The starting design is a nanobody that sits against helices and loops of a flavodoxin from Eubacteriales.

Target: MANILTVYYSKKGENYFDGKIKSISKGNTEIIAEMIQKNVGGDIFEIDRAIPYPNNYKECVKESVKEMKENARPKLKEYLDNLDKYDTIFVGYPSWCGTMPMVLFSFLENYNLESKTIIPFCTNEGSGMGSSEADLRRICKGAKVLDGLSIKGSEASKSEEIVSKWAKQRASL

Starting nanobody: QVQLQESGGGLVQPGGSLRLSCAASGTTYILFAAGWYRQAPGKERELVASIAGEIITEYAESVEGRFTISRDNVKNTLYLQMNSLKPEDTAMYYCRDDIRDSWGQGTQVTVSS

Backbone model:
Amino acid sequence: MANILTVYYSKKGENYFDGKIKSISKGNTEIIAEMIQKNVGGDIFEIDRAIPYPNNYKECVKESVKEMKENARPKLKEYLDNLDKYDTIFVGYPSWCGTMPMVLFSFLENYNLESKTIIPFCTNEGSGMGSSEADLRRICKGAKVLDGLSIKGSEASKSEEIVSKWAKQRASL
Amino acid sequence: QVQLQESGGGLVQPGGSLRLSCAASGTTYILFAAGWYRQAPGKERELVASIAGEIITEYAESVEGRFTISRDNVKNTLYLQMNSLKPEDTAMYYCRDDIRDSWGQGTQVTVSS
Repeated sequence: MANILTVYYSKKGENYFDGKIKSISKGNTEIIAEMIQKNVGGDIFEIDRAIPYPNNYKECVKESVKEMKENARPKLKEYLDNLDKYDTIFVGYPSWCGTMPMVLFSFLENYNLESKTIIPFCTNEGSGMGSSEADLRRICKGAKVLDGLSIKGSEASKSEEIVSKWAKQRASL
Repeated sequence: QVQLQESGGGLVQPGGSLRLSCAASGTTYILFAAGWYRQAPGKERELVASIAGEIITEYAESVEGRFTISRDNVKNTLYLQMNSLKPEDTAMYYCRDDIRDSWGQGTQVTVSS
């Protein structure tokens, strides 16, 4: 059995949720990440920016746009020492600016991912994976980046059957 | 290399309406932060309307209540619905991807009797 890590960033508080701005106590990506770990085992790690993103939706969007324009690598609250023991890494994020949040770049670029299998999953309100898979293939040098799973964030809590089947299938590769 | 192509401009009488479209191609990125700008002869290019994220919009004071920006993420197309047009709205209108600093070629809007 492969050693599995599920790593993710998730926004709680104000999110665009089913056509409205809604404050949520647990982020949609976190919900999916926990379902993956429940169904395939392994370790789980939450990526967070050292200084949290604004709770307010409008302010968070402004900051995400700024990070994208600057090609920023925000400082993270915490890193893992290394990822050597993991063969397979599920990588989860909300869709920001048509790709993944810049904190994902900060985290992933910090490690040697050669020979690892990277399995993306993305929460969004219908925009899909965007450019995130291409970005992952570019920054995860020497890794095998699989096609990811796109989940509508407002349906995250109802998605366990789909997520379970997908995660088990991907983990057995 | 995002490429932006505006359409929908033309000649219209005061009080009339036009809908501008901006189709994005050459990229898999959606127009997450984008806007419409205009430039009248002898004047500086100015922001007309912008959109960021799913629902955040901003409008120049001179067009608020009359113009509406929107985006179709499936078609990757930005729109500007212009109602109650005034002669002062006469300008070349440009679409911009605010993240990548890409501009379209522009479409002329002329409001004249």

Numbering is sequential along each chain, not by an antibody scheme. Structures and effects on binding are all computed estimates, not measurements.

In CDR1, T28 hydrogen-bonds to target S131, Y29 rests against it, F32 meets target V61, V65 and C97, and A33 touches V65. In CDR2, E54 contacts target Y16 and makes a backbone hydrogen bond to Y57, I55 covers target Y16 and I21, and I56 lies against target Y57, K58 and V61. In CDR3, I99 meets target M68 and C97, while R96 sits near the like-charged target K69. Each mutant is built on and compared with the incumbent, the best design so far.

## Mutant 1

Q: What does I56->H do in CDR2?

A: The modelled interaction gets much weaker. Isoleucine lay against target Y57, K58 and V61; with histidine, no reliable pose emerges. A polar ring probably suits this greasy patch poorly.

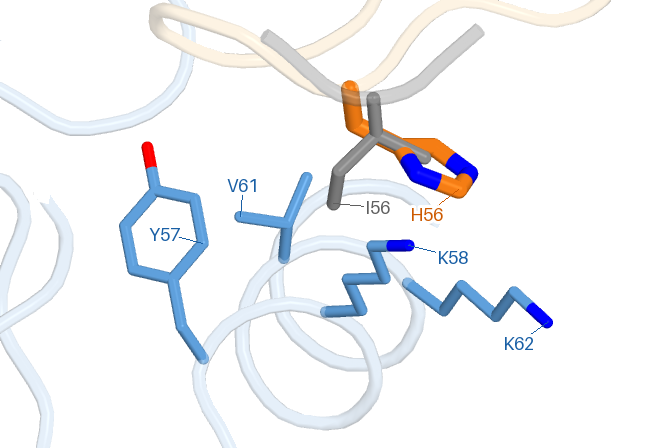
I56->H near target Y57, K58 and V61, with the old side chain gray, the new one orange and target residues blue. In every panel, a dashed line is a polar contact in that particular model; the discussion ignores those that don't recur across predictions.

## Mutant 2

Q: How does Y29->S/I55->M fare?

A: Predicted affinity is essentially unchanged, so the incumbent stays. Serine loses tyrosine's contact with target S131, while methionine still covers target Y16 and I21. Neither original side chain seems essential.

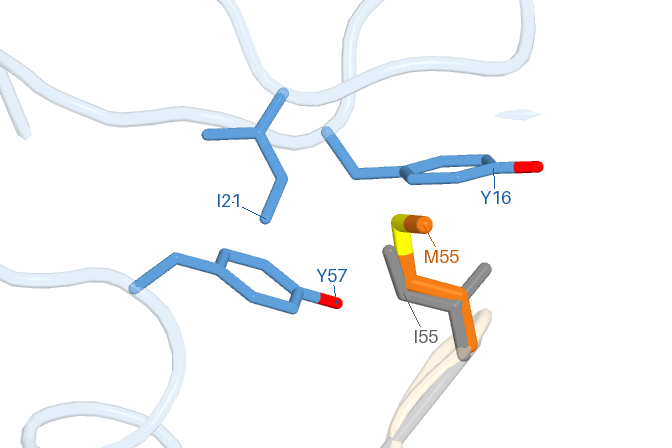
I55->M beside target Y16 and I21.

## Mutant 3

Q: What follows from T28->I/F32->W in CDR1?

A: The pair is expected to enhance affinity and becomes the incumbent. Isoleucine replaces the hydrogen bond to target S131 with nonpolar contact. Tryptophan meets target W96 and C97, where phenylalanine met V61, V65 and C97. The larger ring may fit that loop better, but either mutation could be responsible.

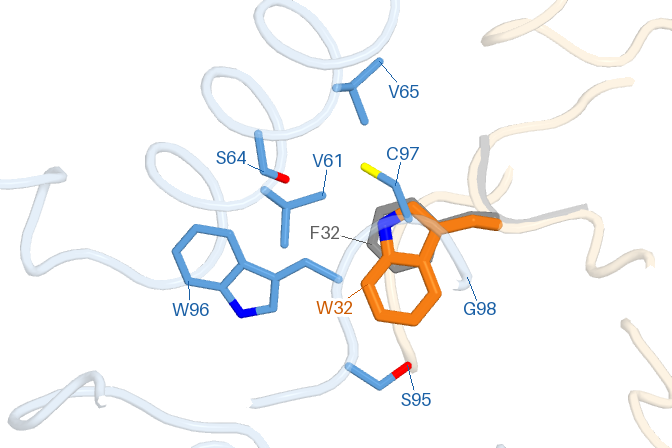
F32->W among target V61, V65, W96 and C97.

## Mutant 4

Q: What about I28->T/I99->E?

A: The modelled interaction weakens sharply, leaving no trustworthy pose. Position 28, by target S131, merely returns to its starting residue. Suspicion therefore falls on glutamate, which brings charge to the nonpolar target M68 and C97.

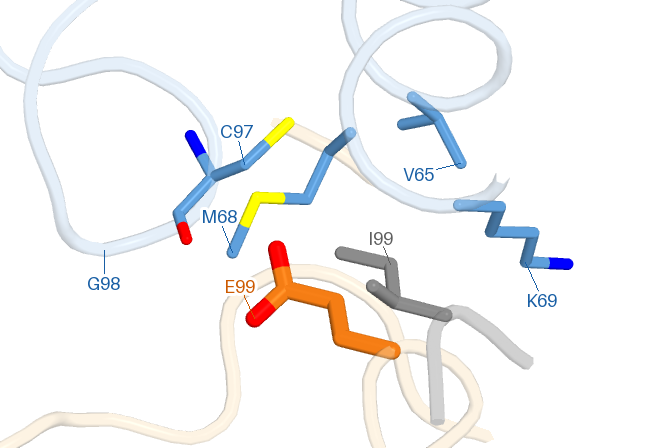
I99->E near target M68 and C97.

## Mutant 5

Q: What is the effect of A33->F/I55->M?

A: A large drop in affinity is expected, and the nanobody cannot be placed reliably. Methionine by target Y16 and I21 was tolerated in mutant 2, so the likelier cause is phenylalanine crowding target V65, which alanine already touched.

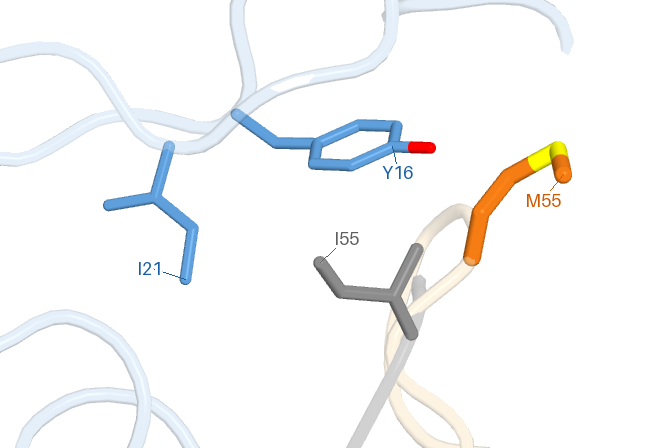
I55->M next to target Y16 and I21.

## Mutant 6

Q: How does A33->L/I56->L compare?

A: The modelled interaction gets weaker. L33 still touches target V65, and L56 keeps target Y57 and K58 but loses V61. Elsewhere, W32 gains target S95, E54 gains target E125 and S127, and R96 leaves target K69. The leucines may shift the fit, though these contacts do not clearly explain the loss.

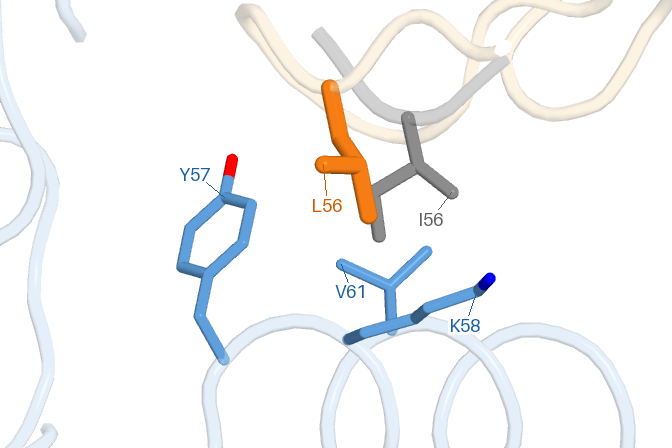
I56->L against target Y57, K58 and V61.

## Mutant 7

Q: What happens with I28->V/I56->R?

A: These mutations are expected to reduce affinity greatly, and no dependable pose remains. Valine is a modest trim beside target S131. Arginine seems the likelier cause, putting positive charge where isoleucine lay against target K58 and V61.

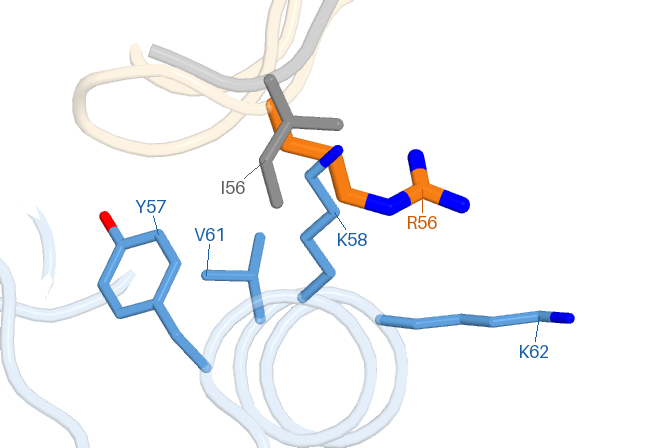
I56->R near target Y57, K58, V61 and K62.

## Mutant 8

Q: What does G53->H do in CDR2?

A: It makes the modelled interaction far weaker, with no settled pose. Glycine only grazed target Y57 and V61, but light contact need not mean spare room: a ring may not fit.

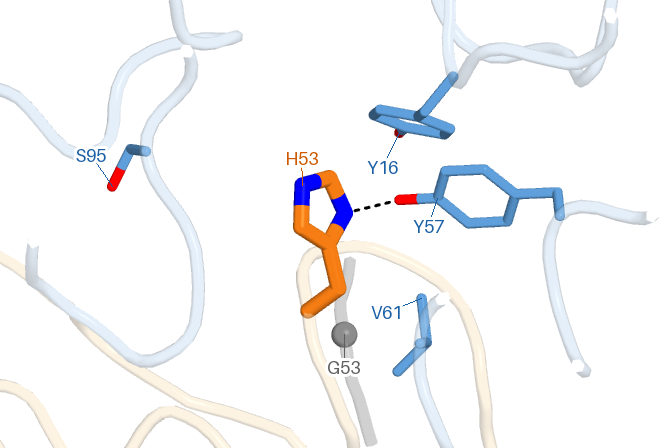
G53->H near target Y57 and V61.

## Mutant 9

Q: Where does I55->D/I99->L lead?

A: Affinity is expected to fall. Aspartate loses target I21 and only brushes Y16, while leucine keeps target M68 and C97 and adds V65. Binder A33 and I56 lose target V65 and V61, respectively. Charge beside a nonpolar patch may be the cost, but the mutations are not separated.

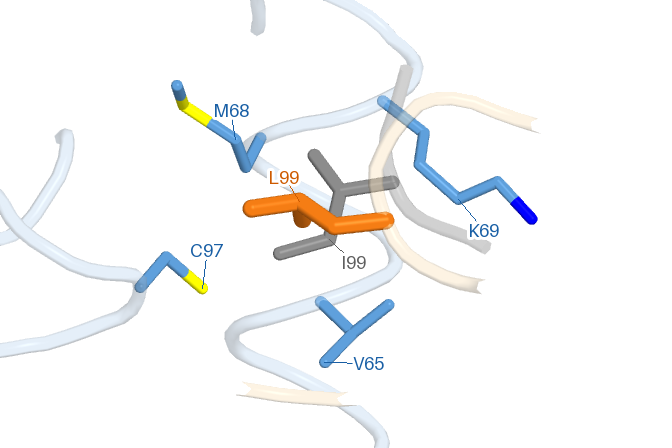
I99->L beside target V65, M68 and C97.

## Mutant 10

Q: What comes of R96->Q in CDR3?

A: The modelled interaction holds about level, and the mutation is not kept. Glutamine removes the like charge near target K69 and makes no lasting contact itself, while binder D98 gains a salt bridge to that lysine. The tidier electrostatics bring no evident benefit.

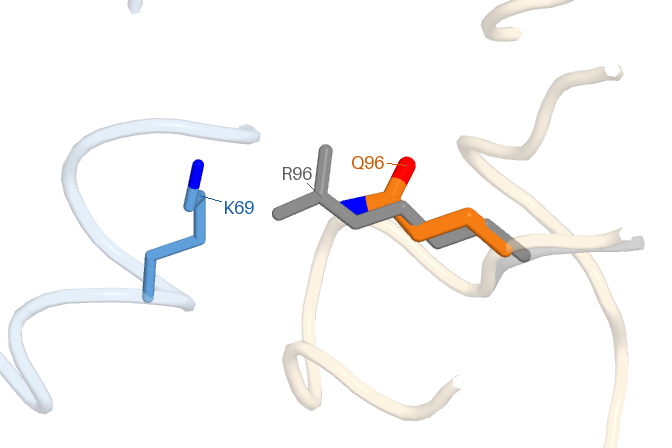
R96->Q near target K69.

## Mutant 11

Q: How does I99->D fare?

A: It is expected to reduce affinity severely, and yields no credible pose. A carboxylate replaces the hydrocarbon against target M68 and C97, probably paying to shed its water. This supports the suspicion about glutamate in mutant 4.

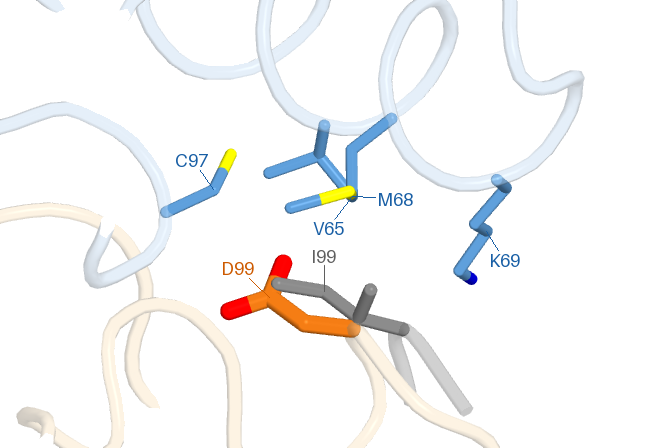
I99->D near target M68 and C97.

## Mutant 12

Q: And I28->S/G53->L?

A: The modelled interaction gets much weaker, and the placement becomes uncertain. Serine removes nonpolar bulk beside target S131, while leucine adds it by target Y57 and V61. Crowding at 53 would echo mutant 8, though serine may contribute.

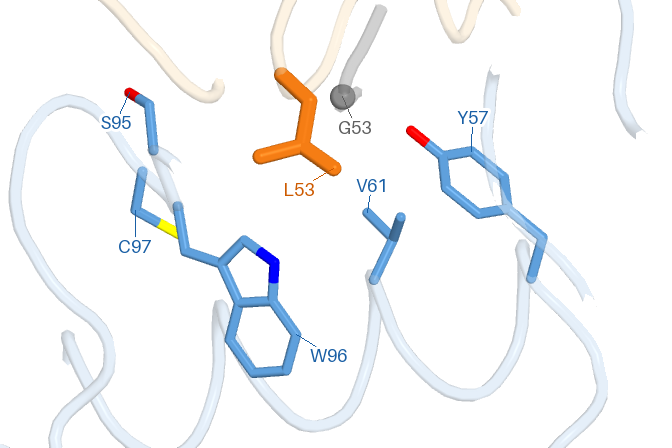
G53->L near target Y57, V61 and W96.

## Mutant 13

Q: What is the effect of I55->G?

A: The modelled interaction gets stronger, making this the incumbent. Glycine gives up target I21 and only skims Y16. However, E54 gains target N124 and a hydrogen bond to the E125 backbone, and I30 reaches target S127. Binder A33, I56 and I99 lose target V65, V61 and M68, respectively. Glycine's small size and flexibility may let CDR2 settle differently.

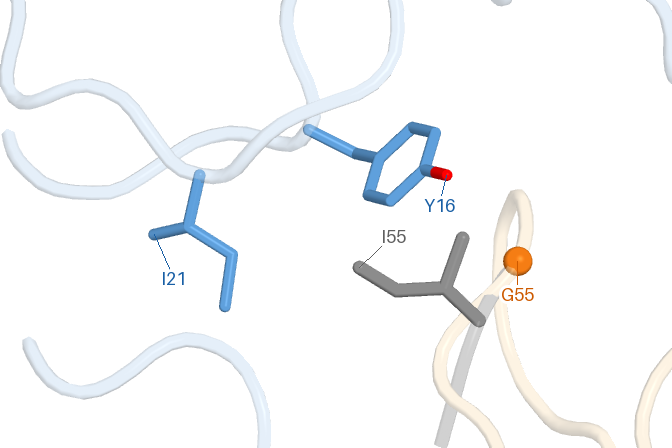
I55->G beside target Y16 and I21.

## Mutant 14

Q: What does G53->S do?

A: Serine is expected to reduce affinity. It presses on target Y57 and hydrogen-bonds to it, where glycine hardly touched, but binder E54 loses its backbone hydrogen bond to that tyrosine. Even a small side chain seems to displace the loop.

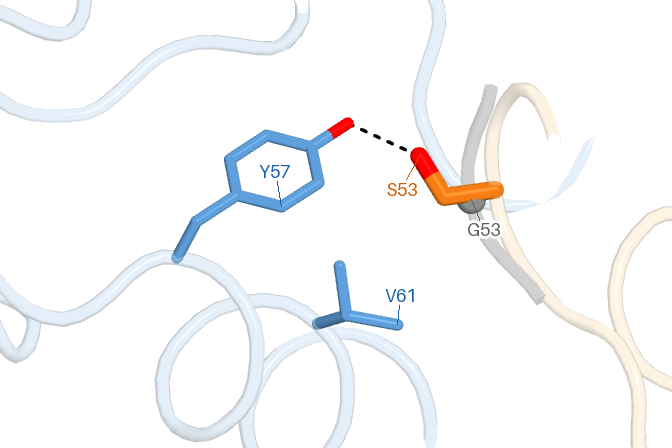
G53->S beside target Y57 and V61.

## Mutant 15

Q: What about G53->E?

A: The modelled interaction becomes far weaker, without a convincing pose. Glutamate brings bulk and charge to the apparently tight space by target Y57 and V61.

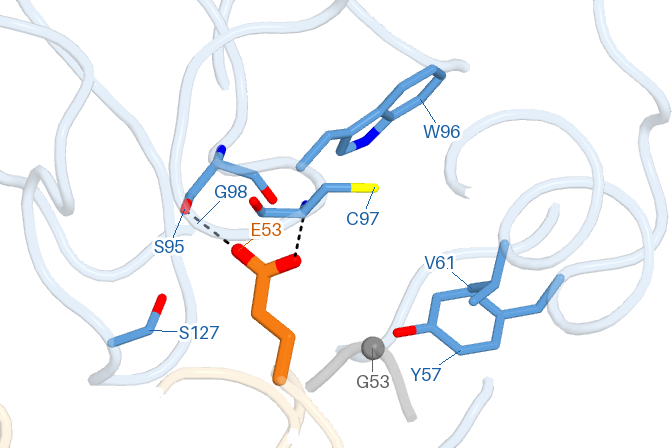
G53->E near target Y57, V61 and W96.

## Mutant 16

Q: How does W32->F/R100->L compare?

A: Expected affinity drops steeply. Phenylalanine touches the same target V61, V65, W96 and C97 as tryptophan, while leucine loses arginine's faint contact with target M68 and C97. Binder Y29 gains target G98, and I30 loses target S127. The smaller ring may fill the site less well, but the contacts explain neither the size of the loss nor which mutation causes it.

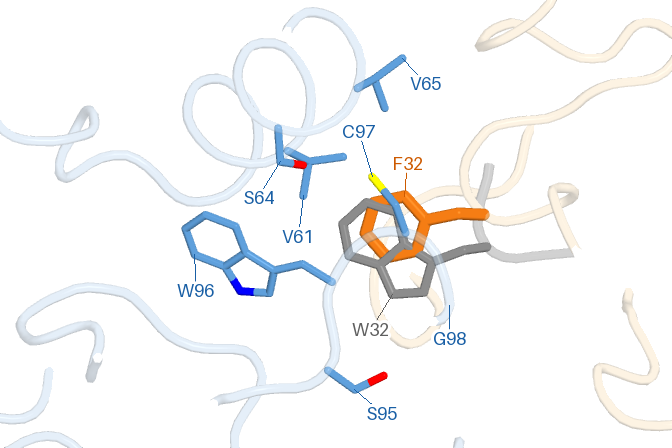
W32->F among target V61, V65, W96 and C97.

## What this target wants

The best design is mutant 13, carrying T28->I/F32->W/I55->G. Its modelled interaction is much stronger than the starting design's, and its interface is predicted with moderate confidence.

Final nanobody: QVQLQESGGGLVQPGGSLRLSCAASGTIYILWAAGWYRQAPGKERELVASIAGEGITEYAESVEGRFTISRDNVKNTLYLQMNSLKPEDTAMYYCRDDIRDSWGQGTQVTVSS

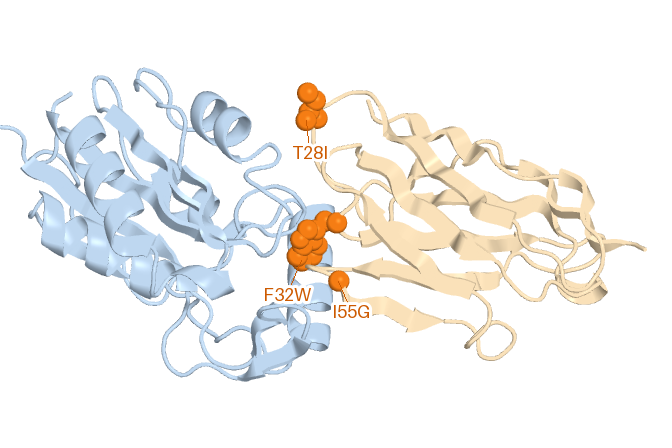
The final complex, with the target pale blue, the binder pale orange and side chains that differ from the start as orange spheres.

The predictions favor a nonpolar core: binder W32 against target V61, V65, W96 and C97, I99 against target V65 and C97, and I56 against target Y16, I21, Y57 and K58. Tryptophan at 32 and isoleucine at 28 helped as a pair, so their separate worth is unknown.

In CDR2, the predictions favor glycines at 53 and 55, flanking an E54 that hydrogen-bonds to target Y57, E125 and S127. Binder E58 and D101 form salt bridges with target K58 and K69, though neither was varied. Changes at 29 and 96 appear to matter little.

The modelled results argue against any side chain at 53, charged or polar residues at 56, acids at 99 and, less certainly, bulk at 33.